# Side-chain replacements in a minibinder against a C-deglycosylation enzyme

The starting design was an 86-residue helical minibinder, set against the beta subunit of a bacterial C-deglycosylation enzyme.

Target: MLDRECIQSRGFRNVENQGKITGFQFNIRSLYYRGLWLSQLRPATITVDGETFSGDQVTWTISGVTYEQEEILKLGDVHWGLLEPATLTVRKEGGLKPGTHDIELTYQYSSSYFPPAMDTLLSSAPHNRKLILVQ

Starting binder: GLNFREKLELFLDALKKIDADDSEEIKSLGESAFLMADENFPDKGADGRKLADIYIDWMLSDKSIKTTKKYARESIKITKKILKRL

Predicted structure:
């Protein structure tokens, strides 16, 4: 069951590769009932306890497929629906310490409902949540 | 990974923050904390199961600040009881 908020309480964890913690991840849901095509997204900025991560530090996983943020604009045939969380993974050597963390997420998207000449980027409001890291 | 005592201590820390604050933020922190207990404590004896079950009780409640603080205080009491025995 998904939380009402964008940032989900379930799934916040460190990520390891070959036995070493290489970053952390958390789940988000689309707040738009129609969903979004990935080409509508613009790169996310994530701030955790005042430290900001962006650009190539962040990847998106949707339906089991992981995308670099610069790849998102090329994905006009991949849909992120209302009922499927995306996972944002942040590259940070050593990950986060166990305990409570303040997470802020900002991302933008363009609307596909306007003609191309009127298509504009829309900013999402920042999403803030305190989550507890166990592992 | 964290052992049982370490998980209880992190849980207690989050619960104390909920008890100390009156903002809407504690509803979201409360959900995170009660979920943590549900994920980590259901097989940790009768008291661990009580902590885990609070998540469902909270989910079925009005989720108000007052109710969230009530469950946080109940969870604090149980958590301290377990920690005393470890």
């Amino acid at each position: 069951m998904l939380d009402r908020e964008c940032i989900q309480s379930r799934g916040f964890r460190n990520v390891e590769n070959q036995g070493k913690i290489t970053g952390f991840q958390f789940n988000i849901r689309s707040l738009y009932y129609r969903g979004l095509w990935l080409s509508q997204l613009r790169p996310a900025t994530i701030t955790v306890d005042g430290e900001t991560f962006s650009g190539d530090q962040v990847t998106w996983t949707i339906s089991g497929v992981t995308y670099e943020q610069e790849e998102i604009l090329k994905l006009g045939d991949v849909h992120w629906g209302l009922l499927e969380p995306a996972t944002l993974t942040v590259r940070k050597e050593g990950g986060l310490k166990p305990g409570t963390h303040d997470i802020e997420l900002t991302y933008q998207y363009s609307s596909s409902y306007f003609p191309p000449a009127m298509d504009t980027l829309l900013s999402s409001a920042p999403h803030n949540r305190k989550l507890i890291l166990v592992q | 990974g964290l052992n049982f005592r370490e998980k209880l201590e992190l849980f207690l820390d989050a619960l104390k923050k909920i008890d100390a604050d009156d903002s809407e933020e504690i509803k979201s922190l409360g959900e995170s904390a009660f979920l943590m207990a549900d994920e980590n404590f259901p097989d940790k004896g009768a008291d661990g199961r009580k902590l885990a079950d609070i998540y469902i009780d909270w989910m079925l409640s009005d989720k108000s600040i007052k109710t969230t603080k009530k469950y946080a205080r109940e969870s604090i009491k149980i958590t301290k009881k377990i920690l005393k025995r470890l």

The binder's second helix lay along the target strand running from Arg129 to Leu133. Its Ser32 hydrogen-bonded to the backbone of target Lys130, and its Leu29 and Met36 rested on target Ile132. Binder Glu25, Glu31 and Glu39 formed salt bridges with target Lys130, Arg129 and Arg10, respectively. The binder's first helix and the loop before it covered target Pro98, Gly99 and Val134, while its third helix reached target Met1.

All structures and binding outcomes were computed with a model rather than measured. Each trial made one replacement in the template, meaning the best design up to that point, and was compared with it.

## Trial 1: methionine 36 to phenylalanine

Binder Met36, in the second helix, rested on target Ile132 and Val134. Changing it to phenylalanine greatly loosened the predicted grip, and the model found no reliable placement for the binder. A rigid ring may have been unable to fit where flexible methionine did.

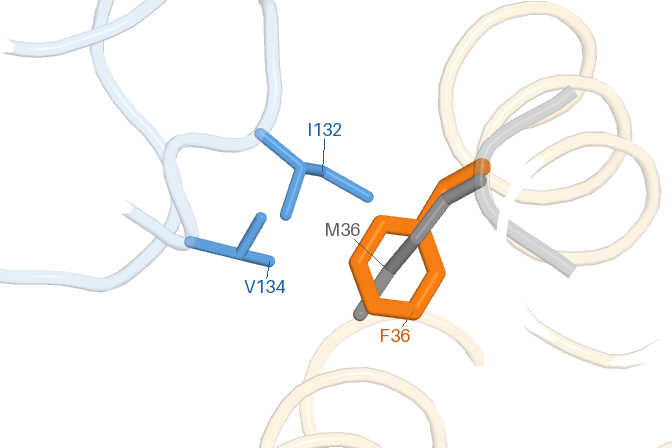
Methionine 36 to phenylalanine near target Ile132 and Val134, with the old side chain gray, the new one orange and target residues blue. Each close-up shows one of several predicted models, with close polar atoms joined by dashes; some don't hold up in repeat predictions, and the text doesn't count them.

## Trial 2: leucine 35 to arginine

Binder Leu35 lay against target Ser9 and Arg10. Replacing it with arginine was predicted to be a large setback. The arginine gained a salt bridge to target Asp3 and a hydrogen bond to Ser9, but put its positive charge beside Arg10. The binder shifted, and its Glu39 lost the salt bridge to Arg10. The new polar contacts apparently could not pay for that disruption.

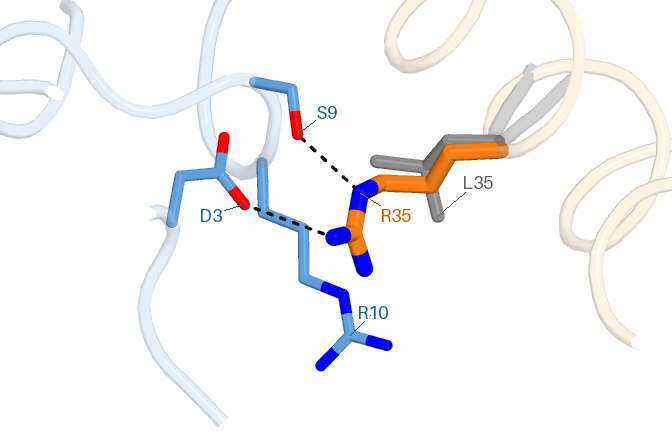
Leucine 35 to arginine, with target Asp3, Ser9 and Arg10.

## Trial 3: asparagine 40 to tyrosine

Binder Asn40, late in the second helix, only grazed target Val134. Tyrosine here favored binding in the model, and the variant became the template. The ring settled against Val134, suggesting that a longer side chain could cover nonpolar surface that asparagine had left largely unused.

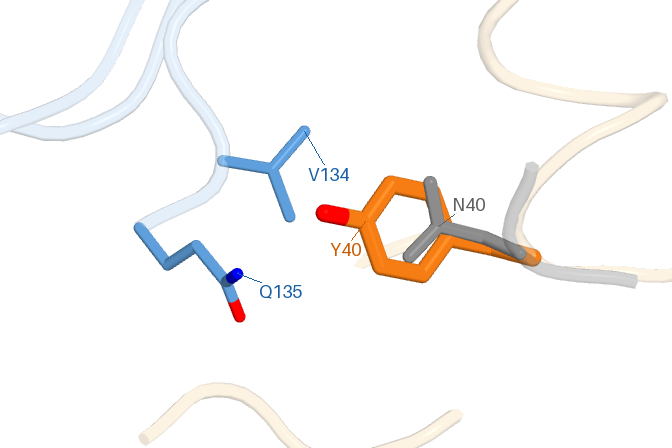
Asparagine 40 to tyrosine, with target Val134 and Gln135.

## Trial 4: serine 32 to alanine

Binder Ser32 hydrogen-bonded to the backbone of target Lys130 and touched Ile132. The binder carrying alanine fell far below the template in predicted binding and had no dependable docked position. Alanine is serine without its hydroxyl, so that group probably helped anchor the helix to the strand.

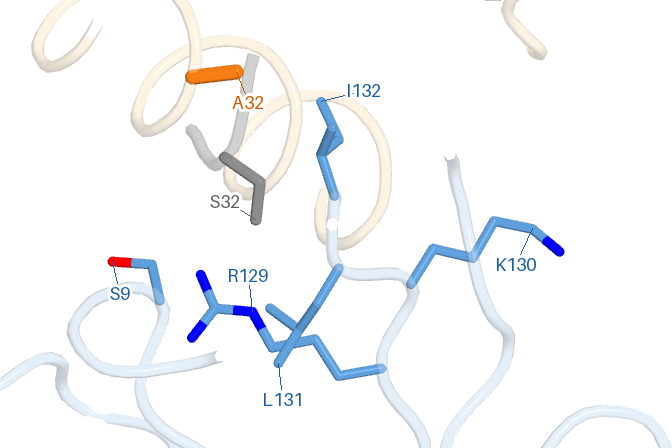
Serine 32 to alanine, laid onto the earlier design's pose, with target Ser9, Arg129, Lys130, Leu131 and Ile132.

## Trial 5: aspartate 53 to asparagine

Binder Asp53, in the third helix, had no lasting contact with the target. The asparagine variant's computed binding greatly underperformed the template's, and its placement was uncertain. Interface contacts did not explain this, although the charge may have mattered within the binder itself.

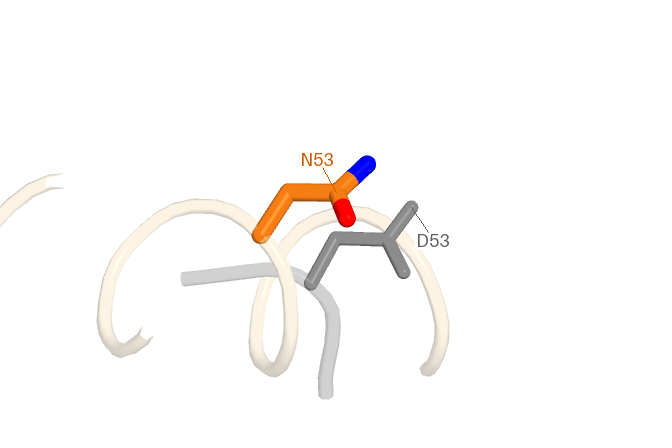
Aspartate 53 to asparagine, laid onto the earlier design's pose, with no target residue close enough to draw.

## Trial 6: proline 42 to alanine

Binder Pro42 sat in the loop after the second helix, without steady target contact. Changing it to alanine tightened the predicted grip, and this variant, which retained Tyr40, became the template.

The alanine made no steady contact either. Elsewhere, binder Ser28 traded packing on target Arg129 for a hydrogen bond to the Lys130 backbone, binder Leu29 reached target Thr100, and binder Ala14 left target Ile132. Removing proline's backbone constraint may have let the helix settle differently.

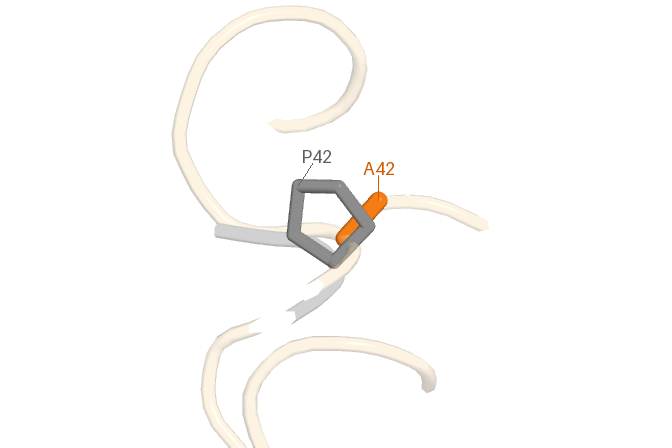
Proline 42 to alanine, with no target residue close enough to draw.

## Trial 7: leucine 2 to phenylalanine

Binder Leu2, in the opening loop, rested on target Pro98. Phenylalanine was likely a major setback for binding, by the model's estimate. The ring touched Pro98, Val134 and Gln135, but binder Leu10, Ser32 and Leu35 lost their packing on target Gly99, Ile132 and Arg10, respectively. Despite some gains elsewhere, the added bulk seemed to unsettle the fit.

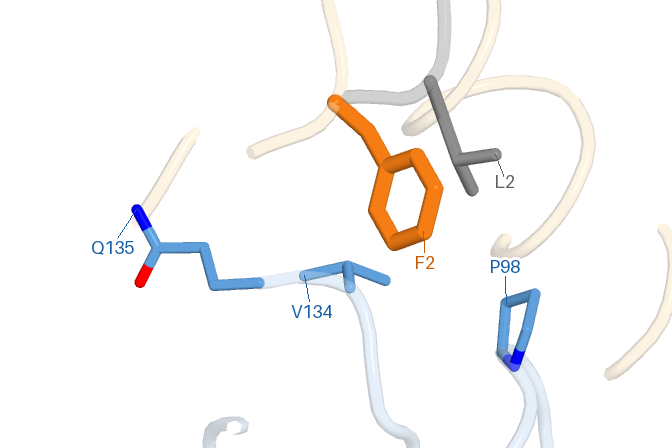
Leucine 2 to phenylalanine, with target Pro98, Val134 and Gln135.

## Trial 8: tyrosine 40 to valine

In the current template, binder Tyr40 lay on target Val134 and hydrogen-bonded to Gln135. Valine at this position disfavored predicted binding. It scarcely reached Val134 and could not make the hydrogen bond. Its short, branched side chain, which also suits helices poorly, may have been responsible.

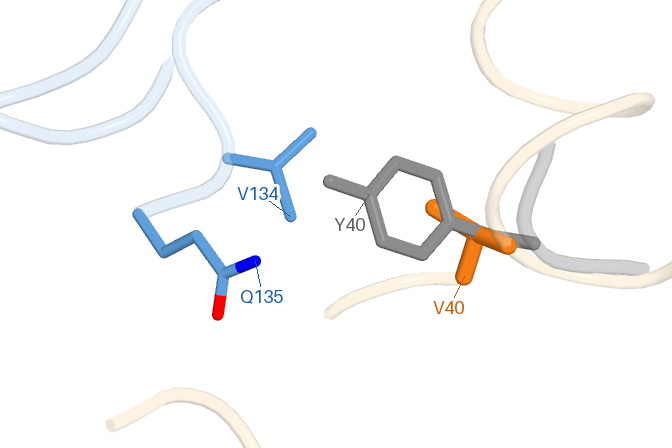
Tyrosine 40 to valine, with target Val134 and Gln135.

## Trial 9: tyrosine 40 to glutamine

Binder Tyr40, with its contacts to target Val134 and Gln135, was next replaced with glutamine. This binder roughly matched the template in predicted binding, and tyrosine was kept. Glutamine only brushed Val134, so contacts alone did not explain why it fared better than valine. Its length or greater comfort in a helix may have compensated.

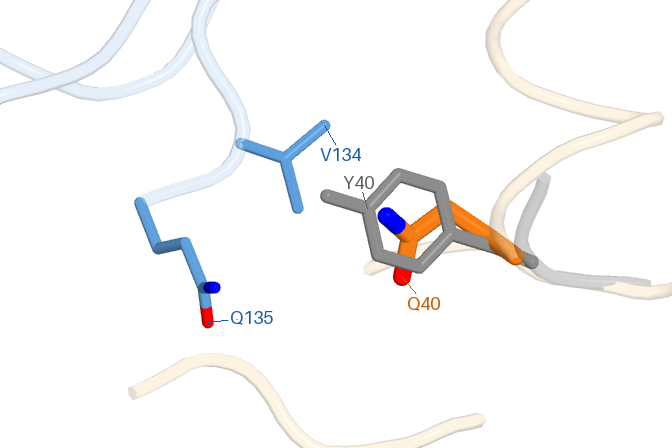
Tyrosine 40 to glutamine, with target Val134 and Gln135.

## Trial 10: methionine 36 to proline

Binder Met36 now rested on target Val134. The proline variant's modelled binding fell far short of the template's. Proline still touched Val134, but the binder lost the Ser28 hydrogen bond and its packing on target Gly99 and Thr100. Proline lacks a backbone amide hydrogen and probably distorted the helix. Like phenylalanine, it also lacked methionine's flexibility.

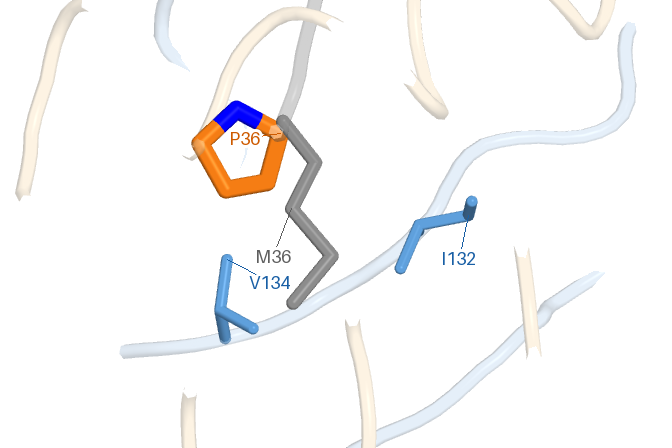
Methionine 36 to proline, with target Ile132 and Val134.

## Trial 11: serine 32 to aspartate

Binder Ser32 bonded to the backbone of target Lys130 and nestled against Leu131 and Ile132. With aspartate there, the predicted grip loosened sharply. Aspartate bonded to the Ile132 backbone instead, and both binder positions 28 and 32 lost their bonds to Lys130. A charged carboxylate normally cannot donate a hydrogen bond and is costly to bury, which likely made it a poor substitute for the hydroxyl.

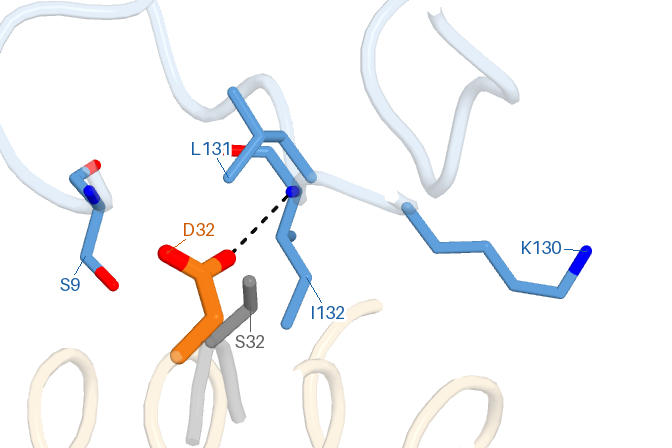
Serine 32 to aspartate, with target Ser9, Lys130, Leu131 and Ile132.

## Trial 12: glutamate 39 to lysine

Binder Glu39 formed a salt bridge with target Arg10. Lysine in its place was a predicted setback. It found no steady partner, and binder Ser28 also lost its backbone hydrogen bond. Losing the attraction to Arg10 was the simplest explanation.

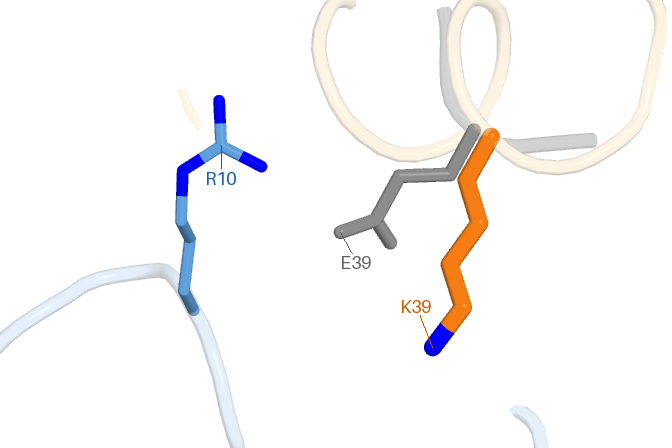
Glutamate 39 to lysine, with target Arg10.

## Trial 13: tryptophan 58 to phenylalanine

Binder Trp58, in the third helix, leaned on target Met1. Phenylalanine had an essentially neutral influence on computed binding, and the template stayed. The smaller ring lost the Met1 contact, which therefore seemed to contribute little.

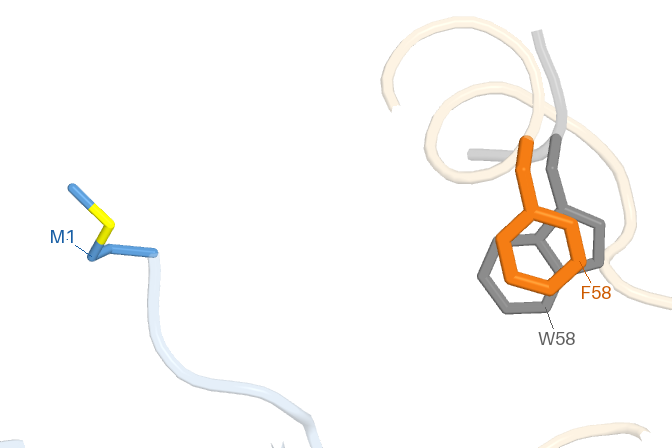
Tryptophan 58 to phenylalanine, with target Met1.

## Trial 14: tryptophan 58 to asparagine

Binder Trp58, resting on target Met1, was then replaced with asparagine. This binder was about level with the template in predicted binding and was not carried forward. It too lost contact with Met1, suggesting that the interface needed neither bulk nor an aromatic ring here.

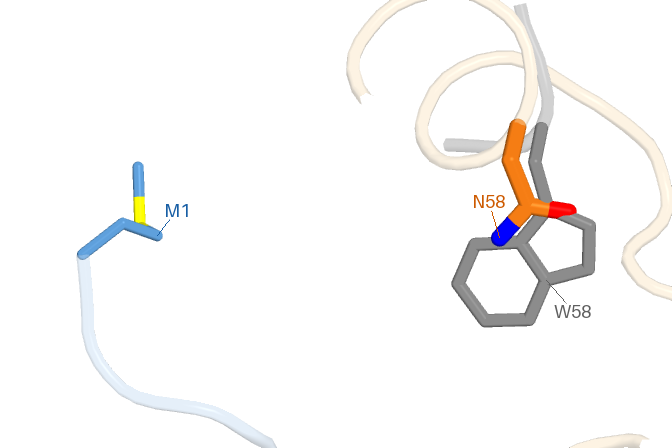
Tryptophan 58 to asparagine, with target Met1.

## Trial 15: leucine 2 to tryptophan

Binder Leu2 touched target Pro98. The tryptophan variant's predicted binding trailed the template's by a wide margin, and the model could not place it confidently. Together with the phenylalanine result, this suggested that the site accommodated aromatic rings poorly.

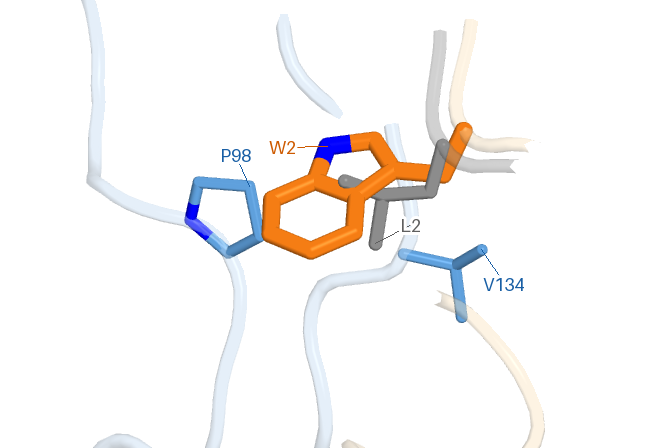
Leucine 2 to tryptophan, with target Pro98 and Val134.

## Trial 16: serine 32 to tyrosine

Binder Ser32 sat against target Leu131 and Ile132 while bonding to the Lys130 backbone. Changing it to tyrosine greatly weakened the expected grip and left no convincing bound arrangement. Tyrosine has a hydroxyl, but at the end of a large ring. All three replacements pointed to a need for both small size and a hydrogen-bond donor.

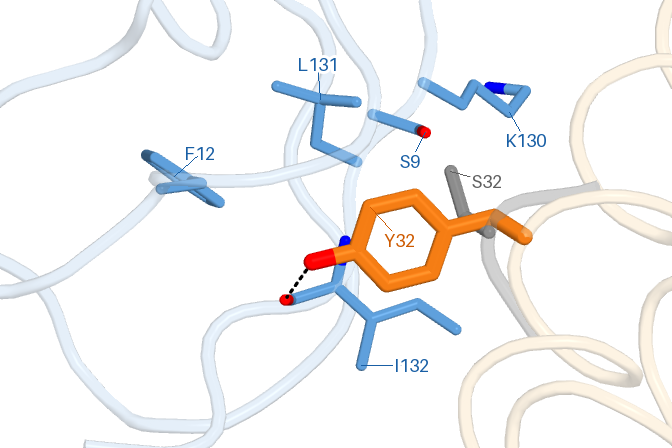
Serine 32 to tyrosine, with target Ser9, Phe12, Lys130, Leu131 and Ile132.

## Trial 17: serine 28 to glutamine

Binder Ser28, one helical turn from Ser32, also hydrogen-bonded to the backbone of target Lys130. Glutamine was predicted to be a severe setback. It lay against target Arg129 without making that bond, and binder Glu31 came near the like-charged target Asp3. The longer side chain probably overshot the backbone that serine reached.

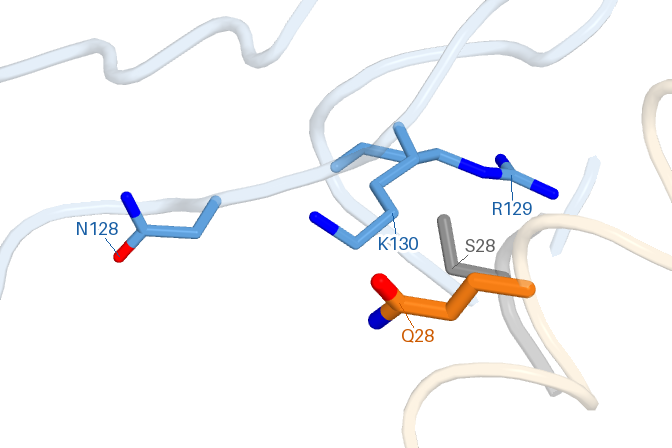
Serine 28 to glutamine, with target Asn128, Arg129 and Lys130.

## Trial 18: glutamate 39 to glycine

Binder Glu39 paired with target Arg10. Glycine at this position disfavored binding in the model. The salt bridge disappeared, along with the Ser28 hydrogen bond and binder Leu29's contact with target Thr100. Since both glycine and lysine fared worse, the missing negative charge was the likely common cause.

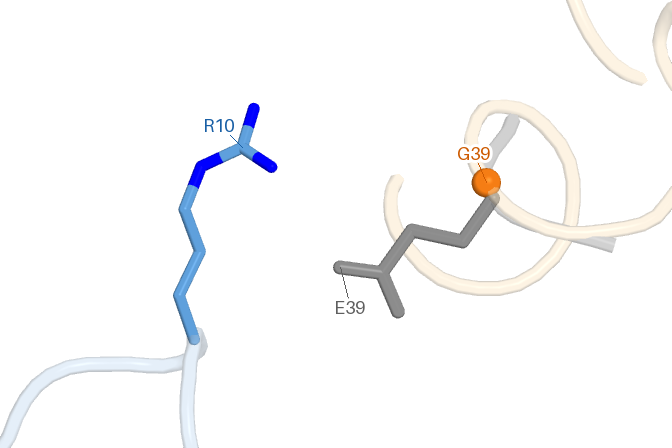
Glutamate 39 to glycine, with target Arg10.

## The final design and what the target wanted

The best design came from trial 6 and carried asparagine 40 to tyrosine and proline 42 to alanine. Its predicted binding was far better than the starting design's, and its interface was modelled with confidence.

Final binder: GLNFREKLELFLDALKKIDADDSEEIKSLGESAFLMADEYFADKGADGRKLADIYIDWMLSDKSIKTTKKYARESIKITKKILKRL

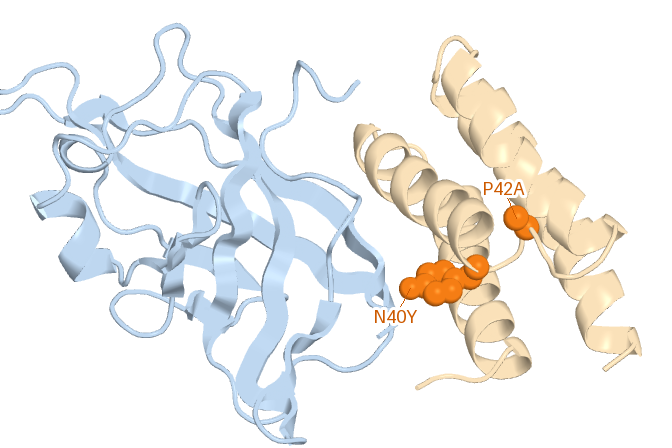
The whole final complex, with the target pale blue, the binder pale orange and side chains that differ from the start as orange spheres.

The predictions favored a helix held closely against the target strand, with small hydroxyl side chains at binder positions 28 and 32 bonding to the Lys130 backbone. Around these, they favored leucine at 2 on target Pro98, leucine at 35 beside target Ser9 and Arg10, flexible methionine at 36 on target Val134, and glutamate at 39 opposite Arg10. Position 40 did best with tyrosine or glutamine. Binder Leu10, Leu29, Glu25 and Glu31 also contributed contacts but were never varied.

Away from the contact surface, the predictions favored alanine over proline at 42 and aspartate over asparagine at 53, while peripheral position 58 tolerated both replacements. They argued against aromatic rings at 2, 32 and 36, losing either serine, proline within the contact helix, and positive charge facing target Arg10.